Side-chain replacements in an antibody Fv against an SMI1/KNR4 family protein

The target is an SMI1/KNR4 family protein from Actinomycetes: MSRIAELWAAGDVPEWDGLYRADGSAREVEIDSAALSWFDLGAPLDLEELLRGDPEGMTTYGIHPDCFAELPDGSGFVCGGDGAHGSEGFFARLDTDRNLVWVVSMGDSNPFEKVEVHGTAARFFNSLGNSIEIDLTDHDFQL

The starting Fv, with VH and VL each numbered sequentially: VH: QVQLVQSGAEVKKPGASVKVSCKAFGYTFTDYYIHWVRQAPGQGLEWVGWIDPEDGDTNYAQKFQGRVTMTRDTSISTAYMELSRLRSDDTAVYYCARTGDFGGVLRIWGQGTMVTVSS VL: DIQMTQSPSSVSASVGDRVTIACRASESILVALNWYQQRPGKAPQLLIYAAKKLESGVPSRFSGSGSGTDFTLTINSLQPEDFATYYCQQGFIPPYTFGGGTKLEIK

Computed backbone of the complex, before any changes:
Amino acid sequence: MSRIAELWAAGDVPEWDGLYRADGSAREVEIDSAALSWFDLGAPLDLEELLRGDPEGMTTYGIHPDCFAELPDGSGFVCGGDGAHGSEGFFARLDTDRNLVWVVSMGDSNPFEKVEVHGTAARFFNSLGNSIEIDLTDHDFQL
Amino acid sequence: QVQLVQSGAEVKKPGASVKVSCKAFGYTFTDYYIHWVRQAPGQGLEWVGWIDPEDGDTNYAQKFQGRVTMTRDTSISTAYMELSRLRSDDTAVYYCARTGDFGGVLRIWGQGTMVTVSS
Amino acid sequence: DIQMTQSPSSVSASVGDRVTIACRASESILVALNWYQQRPGKAPQLLIYAAKKLESGVPSRFSGSGSGTDFTLTINSLQPEDFATYYCQQGFIPPYTFGGGTKLEIK
Repeated sequence: MSRIAELWAAGDVPEWDGLYRADGSAREVEIDSAALSWFDLGAPLDLEELLRGDPEGMTTYGIHPDCFAELPDGSGFVCGGDGAHGSEGFFARLDTDRNLVWVVSMGDSNPFEKVEVHGTAARFFNSLGNSIEIDLTDHDFQL
Repeated sequence: QVQLVQSGAEVKKPGASVKVSCKAFGYTFTDYYIHWVRQAPGQGLEWVGWIDPEDGDTNYAQKFQGRVTMTRDTSISTAYMELSRLRSDDTAVYYCARTGDFGGVLRIWGQGTMVTVSS
Repeated sequence: DIQMTQSPSSVSASVGDRVTIACRASESILVALNWYQQRPGKAPQLLIYAAKKLESGVPSRFSGSGSGTDFTLTINSLQPEDFATYYCQQGFIPPYTFGGGTKLEIK
């Protein structure tokens, strides 16, 4: 079980902005705070090294009731919500057993409160009504 | 001190309605959902629904759909649950509860309101 | 709706005993499992949230474990104040259903 899968199963996500995949790979995420006018993947991250440097570098996630949806192709689910602090947000993809496929954790996105699924895309809305759309066929957003 | 204070006990006849209040103290009322949970005498806990005090949005358990109405008055930090067309099996203690930082976690509970429905 | 099955429905035990209570969800709720204690005549009180995280002020003799569908509450070295009814509850998606409860009685 990858380190991110262990954190997720324990109710936590990393505090560093990133896309964390269940296979243990991770990449930096860059956003313009809660405005969410852009969302960019950056360089590879090493979650194990980050946690070695700061063992408290995680936050407890909570899923928003309106930010949970089954994928129309039957491959699983998407969800989103908050962290322990009011500026924190996340969204994630789950498999058919509701195990983690990937999670995007962000310190300044604000919480995600709603998701809309249209075909192969999921659009996640934060508390201000701003959104990020994820192409679920993109290789970064699969395993 | 964060607390929820509920209205007093009620005795009703079948077919009537009851409205229970839940007044919040010690926090920003609109920041957290209010849930309602009931417990019939000698029985377990049963989730009734929630209200988002910020916008008044609600979600009700299907068993209560069409008979329950949850409202709030933000000017007095008070949530309400109204249950109509009462039956004897609606006899229960009705609790309000506030979430913690995470949805679905009921951290702060009111003292409960006994509603008795008898002919 | 997600059904929560709690077992046993009652247990008799002595002060100092270790007690284990099981809770099973009808479908995965990830770690969104909460435990509540209810003493006679009182409102429920949160003990554990997110399957294993202790609420502030809860003694360390209480612990939770599990994820997905199978969860356990353990009380090590029972104290007189622990004789109460315990409820699990899924906090994942509405309706936020409760288990049927476990009454812990003094032997």

All structures and binding effects here are computed predictions, not experimental findings.

Q: Is it true that VL Ile93→Trp would leave binding unaffected?

A: No, predicted binding drops. In the starting design, which is the parent until a variant beats it, this CDR-L3 isoleucine rests against target Phe68. With tryptophan, the Fv cannot be placed reliably on the target, so the new contacts are unknown. The indole may be too large for the spot.

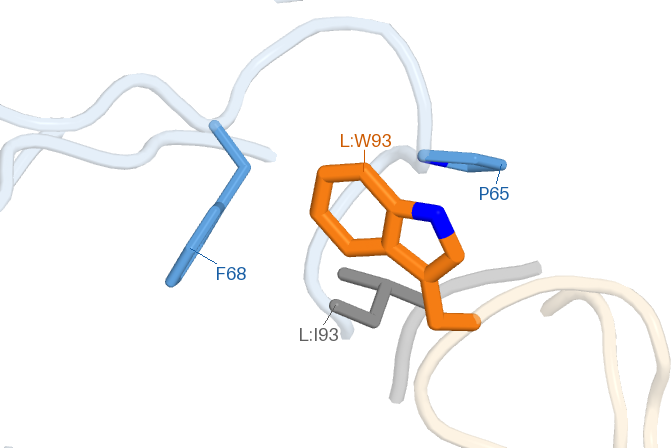
VL Ile93→Trp, with the old side chain in gray, the new one in orange, and target Pro65 and Phe68 in blue. Dashes in these pictures mark polar contacts in a single prediction; the description keeps to bonds found in a majority of the models.

Q: How do VH Phe102→Tyr and VL Phe92→Trp together alter recognition of the target?

A: Predicted recognition worsens. VH Phe102 in CDR-H3 lies along target Thr60, Tyr61 and Gly62, while VL Phe92 in CDR-L3 meets target Ile63, Phe68 and Arg98. Both replacements stay aromatic but add size and a polar group. The resulting structure is uncertain, and neither can be blamed alone.

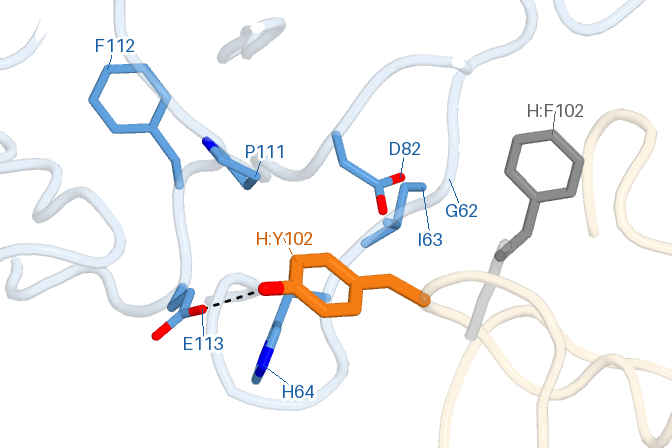
VH Phe102→Tyr near target Gly62, His64, Asp82 and Pro111.

Q: What effect do VL Leu30→Glu and VL Tyr96→Met have on affinity?

A: Computed affinity decreases. VL Leu30 in CDR-L1 leans on target Arg98, and VL Tyr96 in CDR-L3 grazes target Pro65. Glutamate could in principle pair with the arginine, but no dependable structure emerges to show it. Burying a charge, losing the tyrosine ring, or both may be costly.

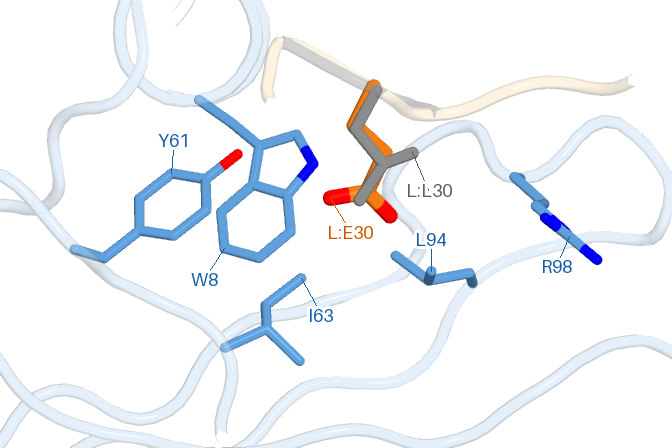
VL Leu30→Glu, overlaid on the parent's pose, among target Trp8, Ile63, Leu94 and Arg98.

Q: Does VL Leu30→Trp strengthen the binder's hold on the target?

A: No, predicted binding gets weaker. Tryptophan keeps the position beside target Arg98 hydrophobic, yet the Fv's placement becomes doubtful. A broad, rigid ring probably fits less well than leucine.

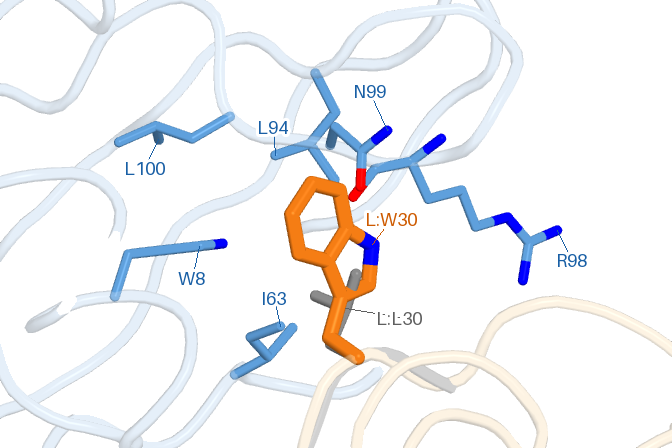
VL Leu30→Trp, overlaid on the parent's pose, near target Trp8, Leu94, Arg98 and Leu100.

Q: Is it true that VL Leu30→Val would make no difference to binding?

A: No, binding is expected to drop, and the modelled complex is again unreliable. Valine is shorter and branches closer to the backbone, so it may not reach target Arg98. Together, the variants at this position suggest that leucine's shape matters along with its hydrophobicity.

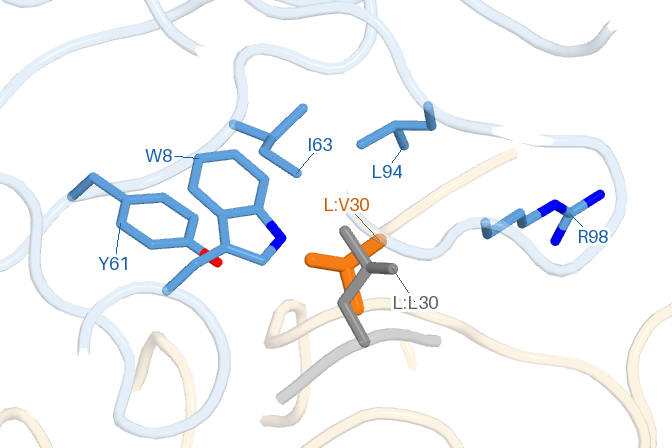
VL Leu30→Val beside target Trp8, Ile63, Leu94 and Arg98.

Q: How does combining VL Lys53→Asn with VL Phe92→Trp alter recognition?

A: Modelled recognition worsens. VL Lys53 in CDR-L2 forms a salt bridge with target Asp12, and both touches and hydrogen-bonds to target Thr60. Short, neutral asparagine cannot supply that charge pair. However, the tryptophan may also disturb packing at target Ile63 and Phe68, and no trustworthy structure separates the effects.

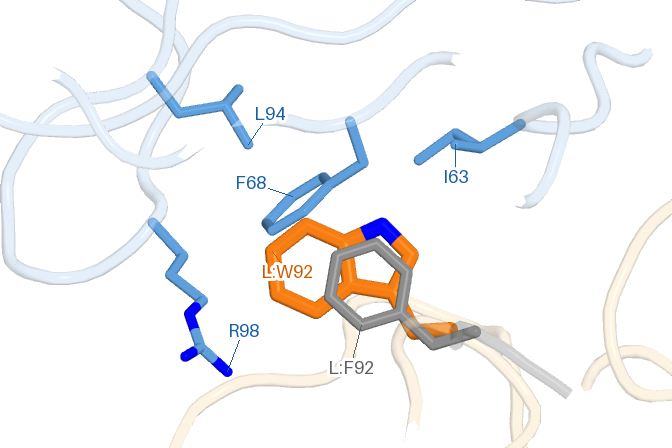
VL Phe92→Trp facing target Ile63, Phe68, Leu94 and Arg98.

Q: What does VL Phe92→Thr do to affinity?

A: Predicted affinity decreases, and the binding geometry is unresolved. Small, polar threonine presumably cannot cover the surface that the phenyl ring spans across target Ile63, Phe68 and Arg98. The starting design is still the parent.

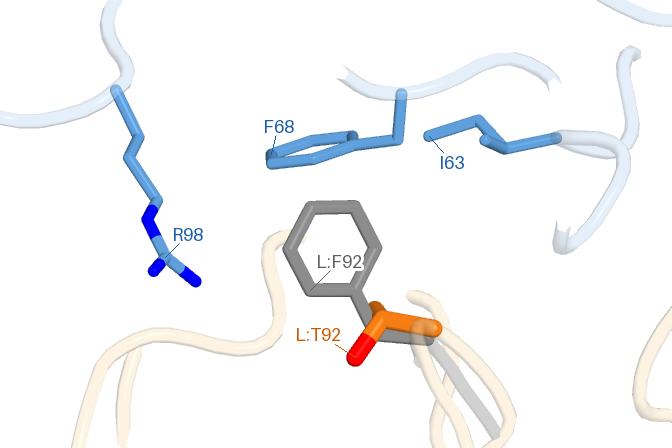
VL Phe92→Thr next to target Ile63, Phe68 and Arg98.

Q: Does VL Ala32→Gln tighten the binder's grip?

A: Yes, it strengthens predicted binding, and this variant becomes the parent. The CDR-L1 alanine makes no consistent contact, whereas the longer glutamine just reaches target Tyr61. Meanwhile, VL Lys52 loses its contact with target Ala10. These small shifts do not by themselves explain the gain.

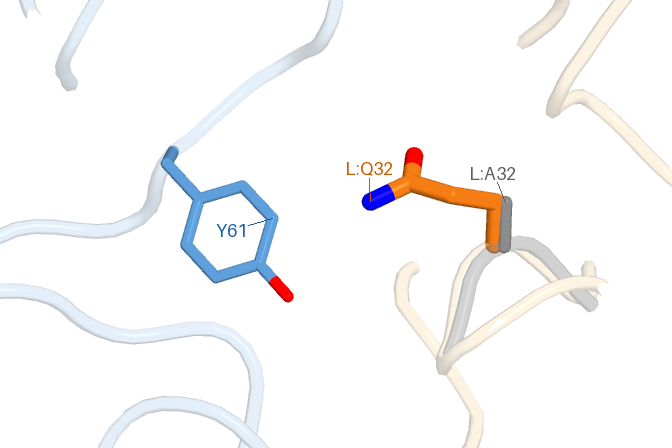
VL Ala32→Gln beside target Tyr61.

Q: Is it true that VL Pro94→Thr would leave binding as it is?

A: No, predicted binding rises sharply, and the replacement is carried forward. Both side chains sit against target Pro65 from CDR-L3, so the differences appear elsewhere. VL Gln32 now hydrogen-bonds to the backbone of target Ile63, VL Val31 meets target Tyr61, and VH Phe102 reaches target Gly81. VH Asp57 also no longer sits near the like charge of target Asp66. Removing proline's backbone constraint may let the whole Fv settle into a better fit.

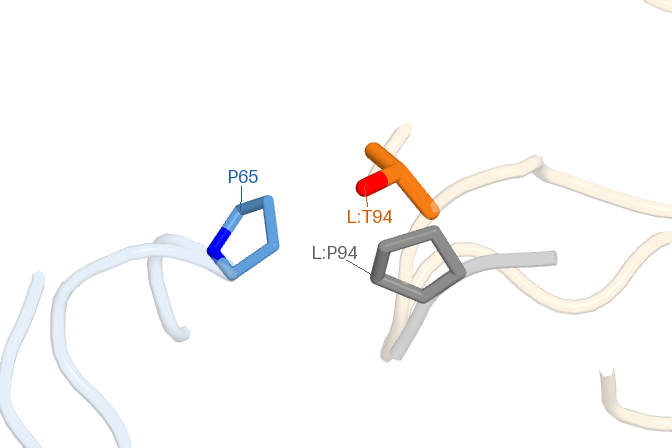
VL Pro94→Thr against target Pro65.

Q: How does VL Phe92→Trp alone alter recognition in this parent?

A: Predicted recognition worsens greatly. Phenylalanine nestles against target Ile63 and Phe68, while tryptophan leaves the Fv without a convincing placement. This time the loss belongs to a single replacement. Since threonine also fares poorly, the patch seems to suit a ring of phenylalanine's size.

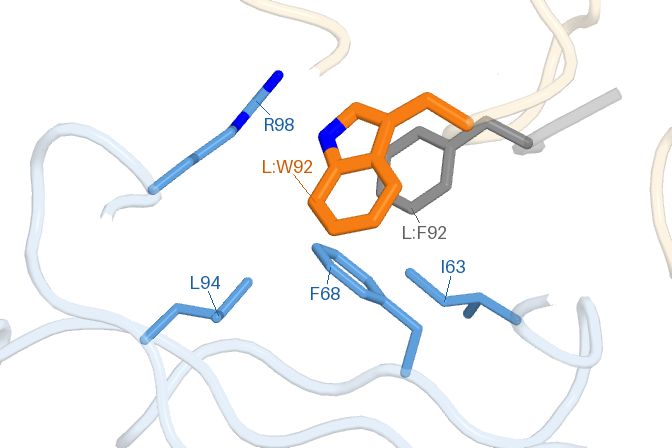
VL Phe92→Trp among target Ile63, Phe68, Leu94 and Arg98.

Q: What is the effect of VL Gln32→Arg on affinity?

A: Computed affinity falls steeply. The parent's glutamine lies against target Ile63 and hydrogen-bonds to its backbone. Arginine is longer and charged, and its side chain donates hydrogen bonds without accepting them. It probably cannot reproduce the amide's fit, although its structure is too uncertain to confirm this.

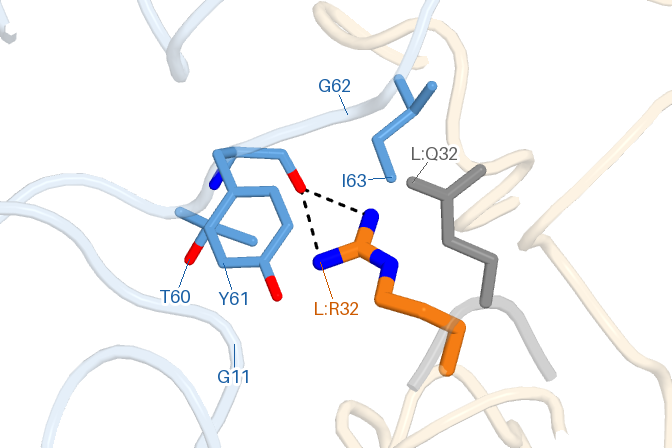
VL Gln32→Arg near target Thr60, Tyr61, Gly62 and Ile63.

Q: Do VH Phe102→Glu and VL Phe92→Arg strengthen the hold on the target?

A: No, predicted binding gets much weaker, with no clear bound arrangement. In this parent, VH Phe102 touches target Gly62, His64, Gly81, Asp82, Pro111 and Glu113, with a backbone hydrogen bond to Asp82. Glutamate there may be repelled by the acidic residues, while arginine at VL 92 would bring charge to hydrophobic target Ile63 and Phe68. Either could account for the loss.

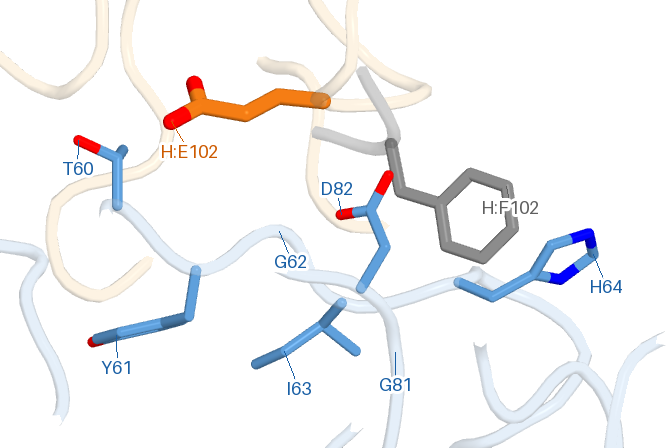
VH Phe102→Glu, overlaid on the parent's pose, near target Tyr61, Gly62, His64 and Asp82.

Q: Is it true that VL Glu27→His plus VL Phe92→Trp would leave binding unaffected?

A: No, predicted binding drops heavily, and the complex is poorly defined. VL Glu27 in CDR-L1 forms a salt bridge with target Arg98 that histidine cannot replace. But the tryptophan causes a large loss on its own, so this variant says little about that bridge's worth.

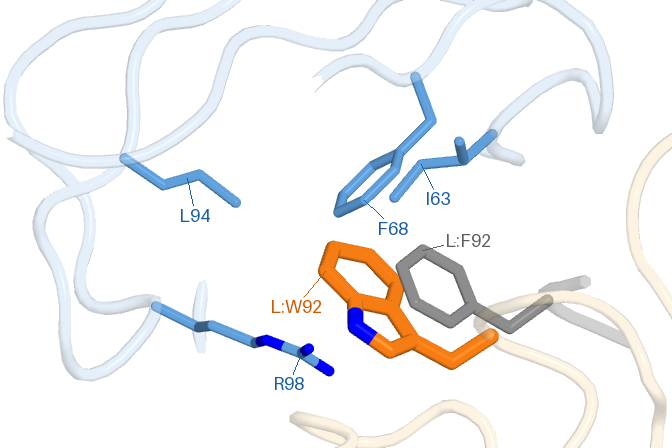
VL Phe92→Trp with target Ile63, Phe68, Leu94 and Arg98.

Q: How do VH Gly103→Lys and VL Tyr96→Leu change recognition?

A: Predicted recognition improves, and both replacements enter the parent. The CDR-H3 glycine only skims target Gly62 and Ile63, whereas lysine has a long side chain to lay against target His64. At VL 96, leucine sits against target Pro65, which tyrosine merely brushes. VH Phe102 trades target His64, Gly81 and Pro111 for Thr60 and Tyr61, and VL Leu30 picks up target Ile63. Closer packing along this stretch plausibly explains the gain, though neither replacement can take sole credit.

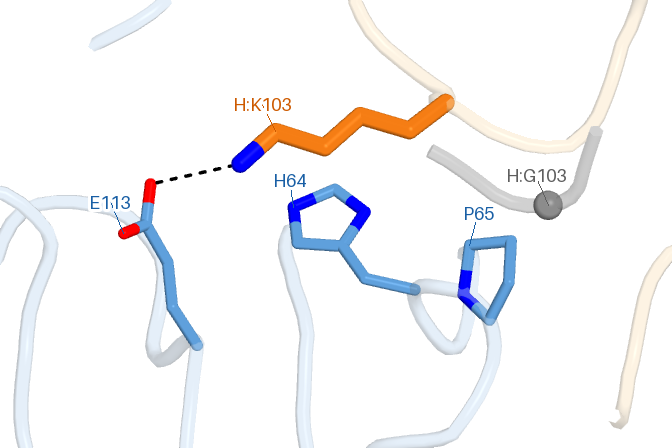
VH Gly103→Lys, with the previous parent overlaid on the new pose, near target His64, Pro65 and Glu113.

Q: What effect does VL Lys53→His have on affinity?

A: There is no discernible effect on predicted affinity, so the parent keeps lysine. Histidine gives up the salt bridge to target Asp12 and only grazes target Thr60. However, VL Leu30 gains contact with target Trp8, and VL Lys52 hydrogen-bonds to the backbone of target Ala10. These gains may compensate, or the bridge may contribute little.

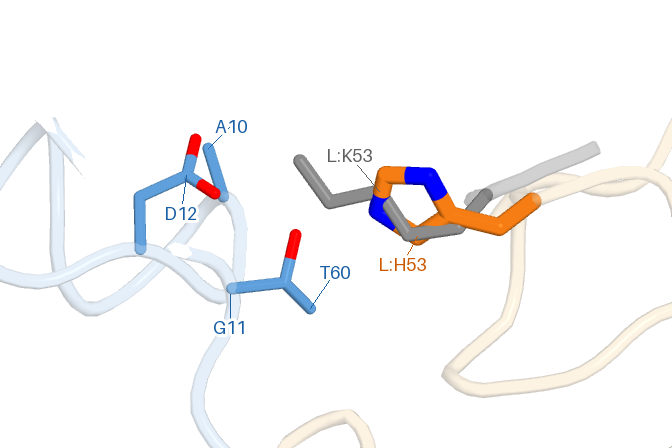
VL Lys53→His near target Ala10, Gly11, Asp12 and Thr60.

Q: Do VH Asn59→Arg and VH Lys103→Phe make the binder hold on more firmly?

A: No, modelled binding gets far weaker. The CDR-H2 asparagine hardly reaches target Asp66, while arginine forms a salt bridge with it. Phenylalanine keeps lysine's contact with target His64 and adds Pro111 and Glu113, and VH Asp101 meets target Ala84. Yet VL Thr94 loses its hydrogen bond to target Asp66, and VL Leu96 comes away from target Pro65. The new VH contacts may displace more valuable VL ones, though which replacement is responsible is unclear.

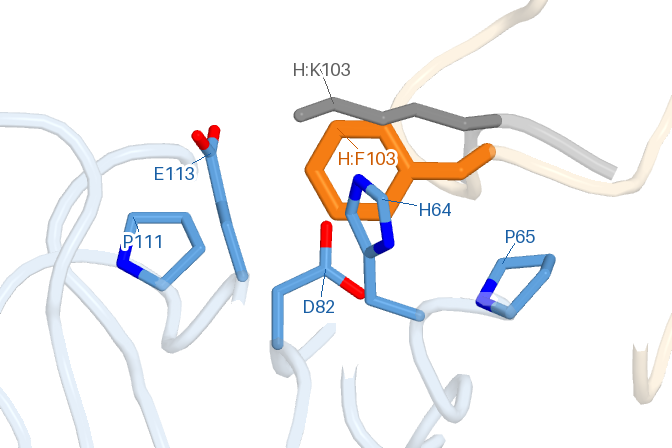
VH Lys103→Phe among target His64, Pro65, Pro111 and Glu113.

Q: Is it true that VL Val31→Tyr would have no bearing on binding?

A: No, predicted binding drops. The CDR-L1 valine lightly brushes target Ala9, Gly11 and Tyr61. Tyrosine covers target Ala9, Ala10 and Gly11 at the end of a helix and hydrogen-bonds to the Ala9 backbone. At the same time, neighbouring VL Leu30 loses target Ile63 and Leu94, suggesting that the larger ring levers the loop away from better packing.

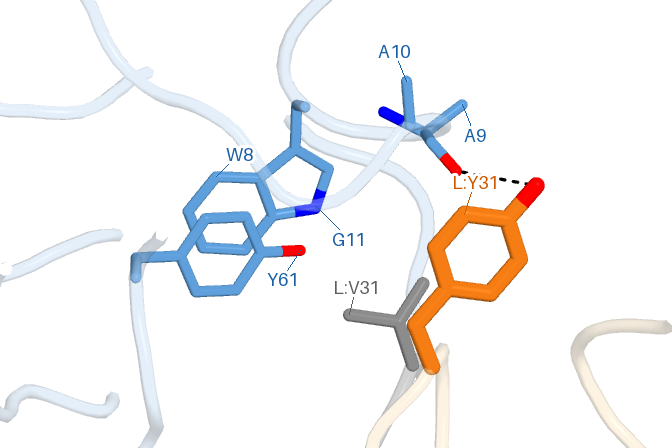
VL Val31→Tyr beside target Ala9, Ala10, Gly11 and Tyr61.

The best design overall carries VH Gly103→Lys with VL Ala32→Gln, Pro94→Thr and Tyr96→Leu. It is predicted to bind far better than the starting Fv, and its interface is modelled with confidence.

Its sequence is: VH: QVQLVQSGAEVKKPGASVKVSCKAFGYTFTDYYIHWVRQAPGQGLEWVGWIDPEDGDTNYAQKFQGRVTMTRDTSISTAYMELSRLRSDDTAVYYCARTGDFKGVLRIWGQGTMVTVSS VL: DIQMTQSPSSVSASVGDRVTIACRASESILVQLNWYQQRPGKAPQLLIYAAKKLESGVPSRFSGSGSGTDFTLTINSLQPEDFATYYCQQGFITPLTFGGGTKLEIK

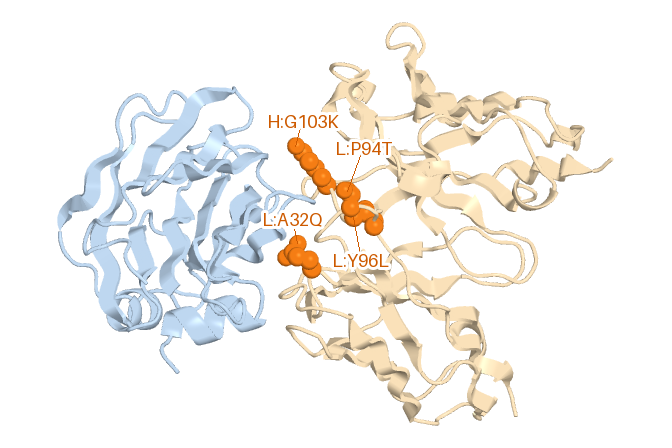
The final complex, with the target in pale blue, the binder in pale orange, and side chains that differ from the start as orange spheres.

The predictions favor a binder that follows the target closely from Thr60 to Phe68 with well-sized hydrophobic side chains. VL Phe92 and Ile93 cover target Phe68, with the phenylalanine also on target Ile63, and VL Leu30 fits against target Ile63, Leu94 and Arg98. VH Phe102 lies along target Thr60 to Gly62, while VH Trp50 and VL Leu96 meet target Pro65. That leucine is favored in combination with the long VH Lys103 on target His64.

Among polar residues, the predictions favor a neutral amide at VL 32 for the backbone of target Ile63, and threonine over proline at VL 94, beside target Pro65 and Asp66. VL Glu27 and Lys53 pair with target Arg98 and Asp12 respectively, though the first is never tested alone and the second can give way to histidine.

They argue against tryptophan at VL 30, 92 or 93, smaller side chains at VL 30 or 92, arginine at VL 32, and probably charges in place of the hydrophobic anchors. They also disfavor bulky additions that win new contacts while loosening those around target Ile63, Pro65 and Asp66.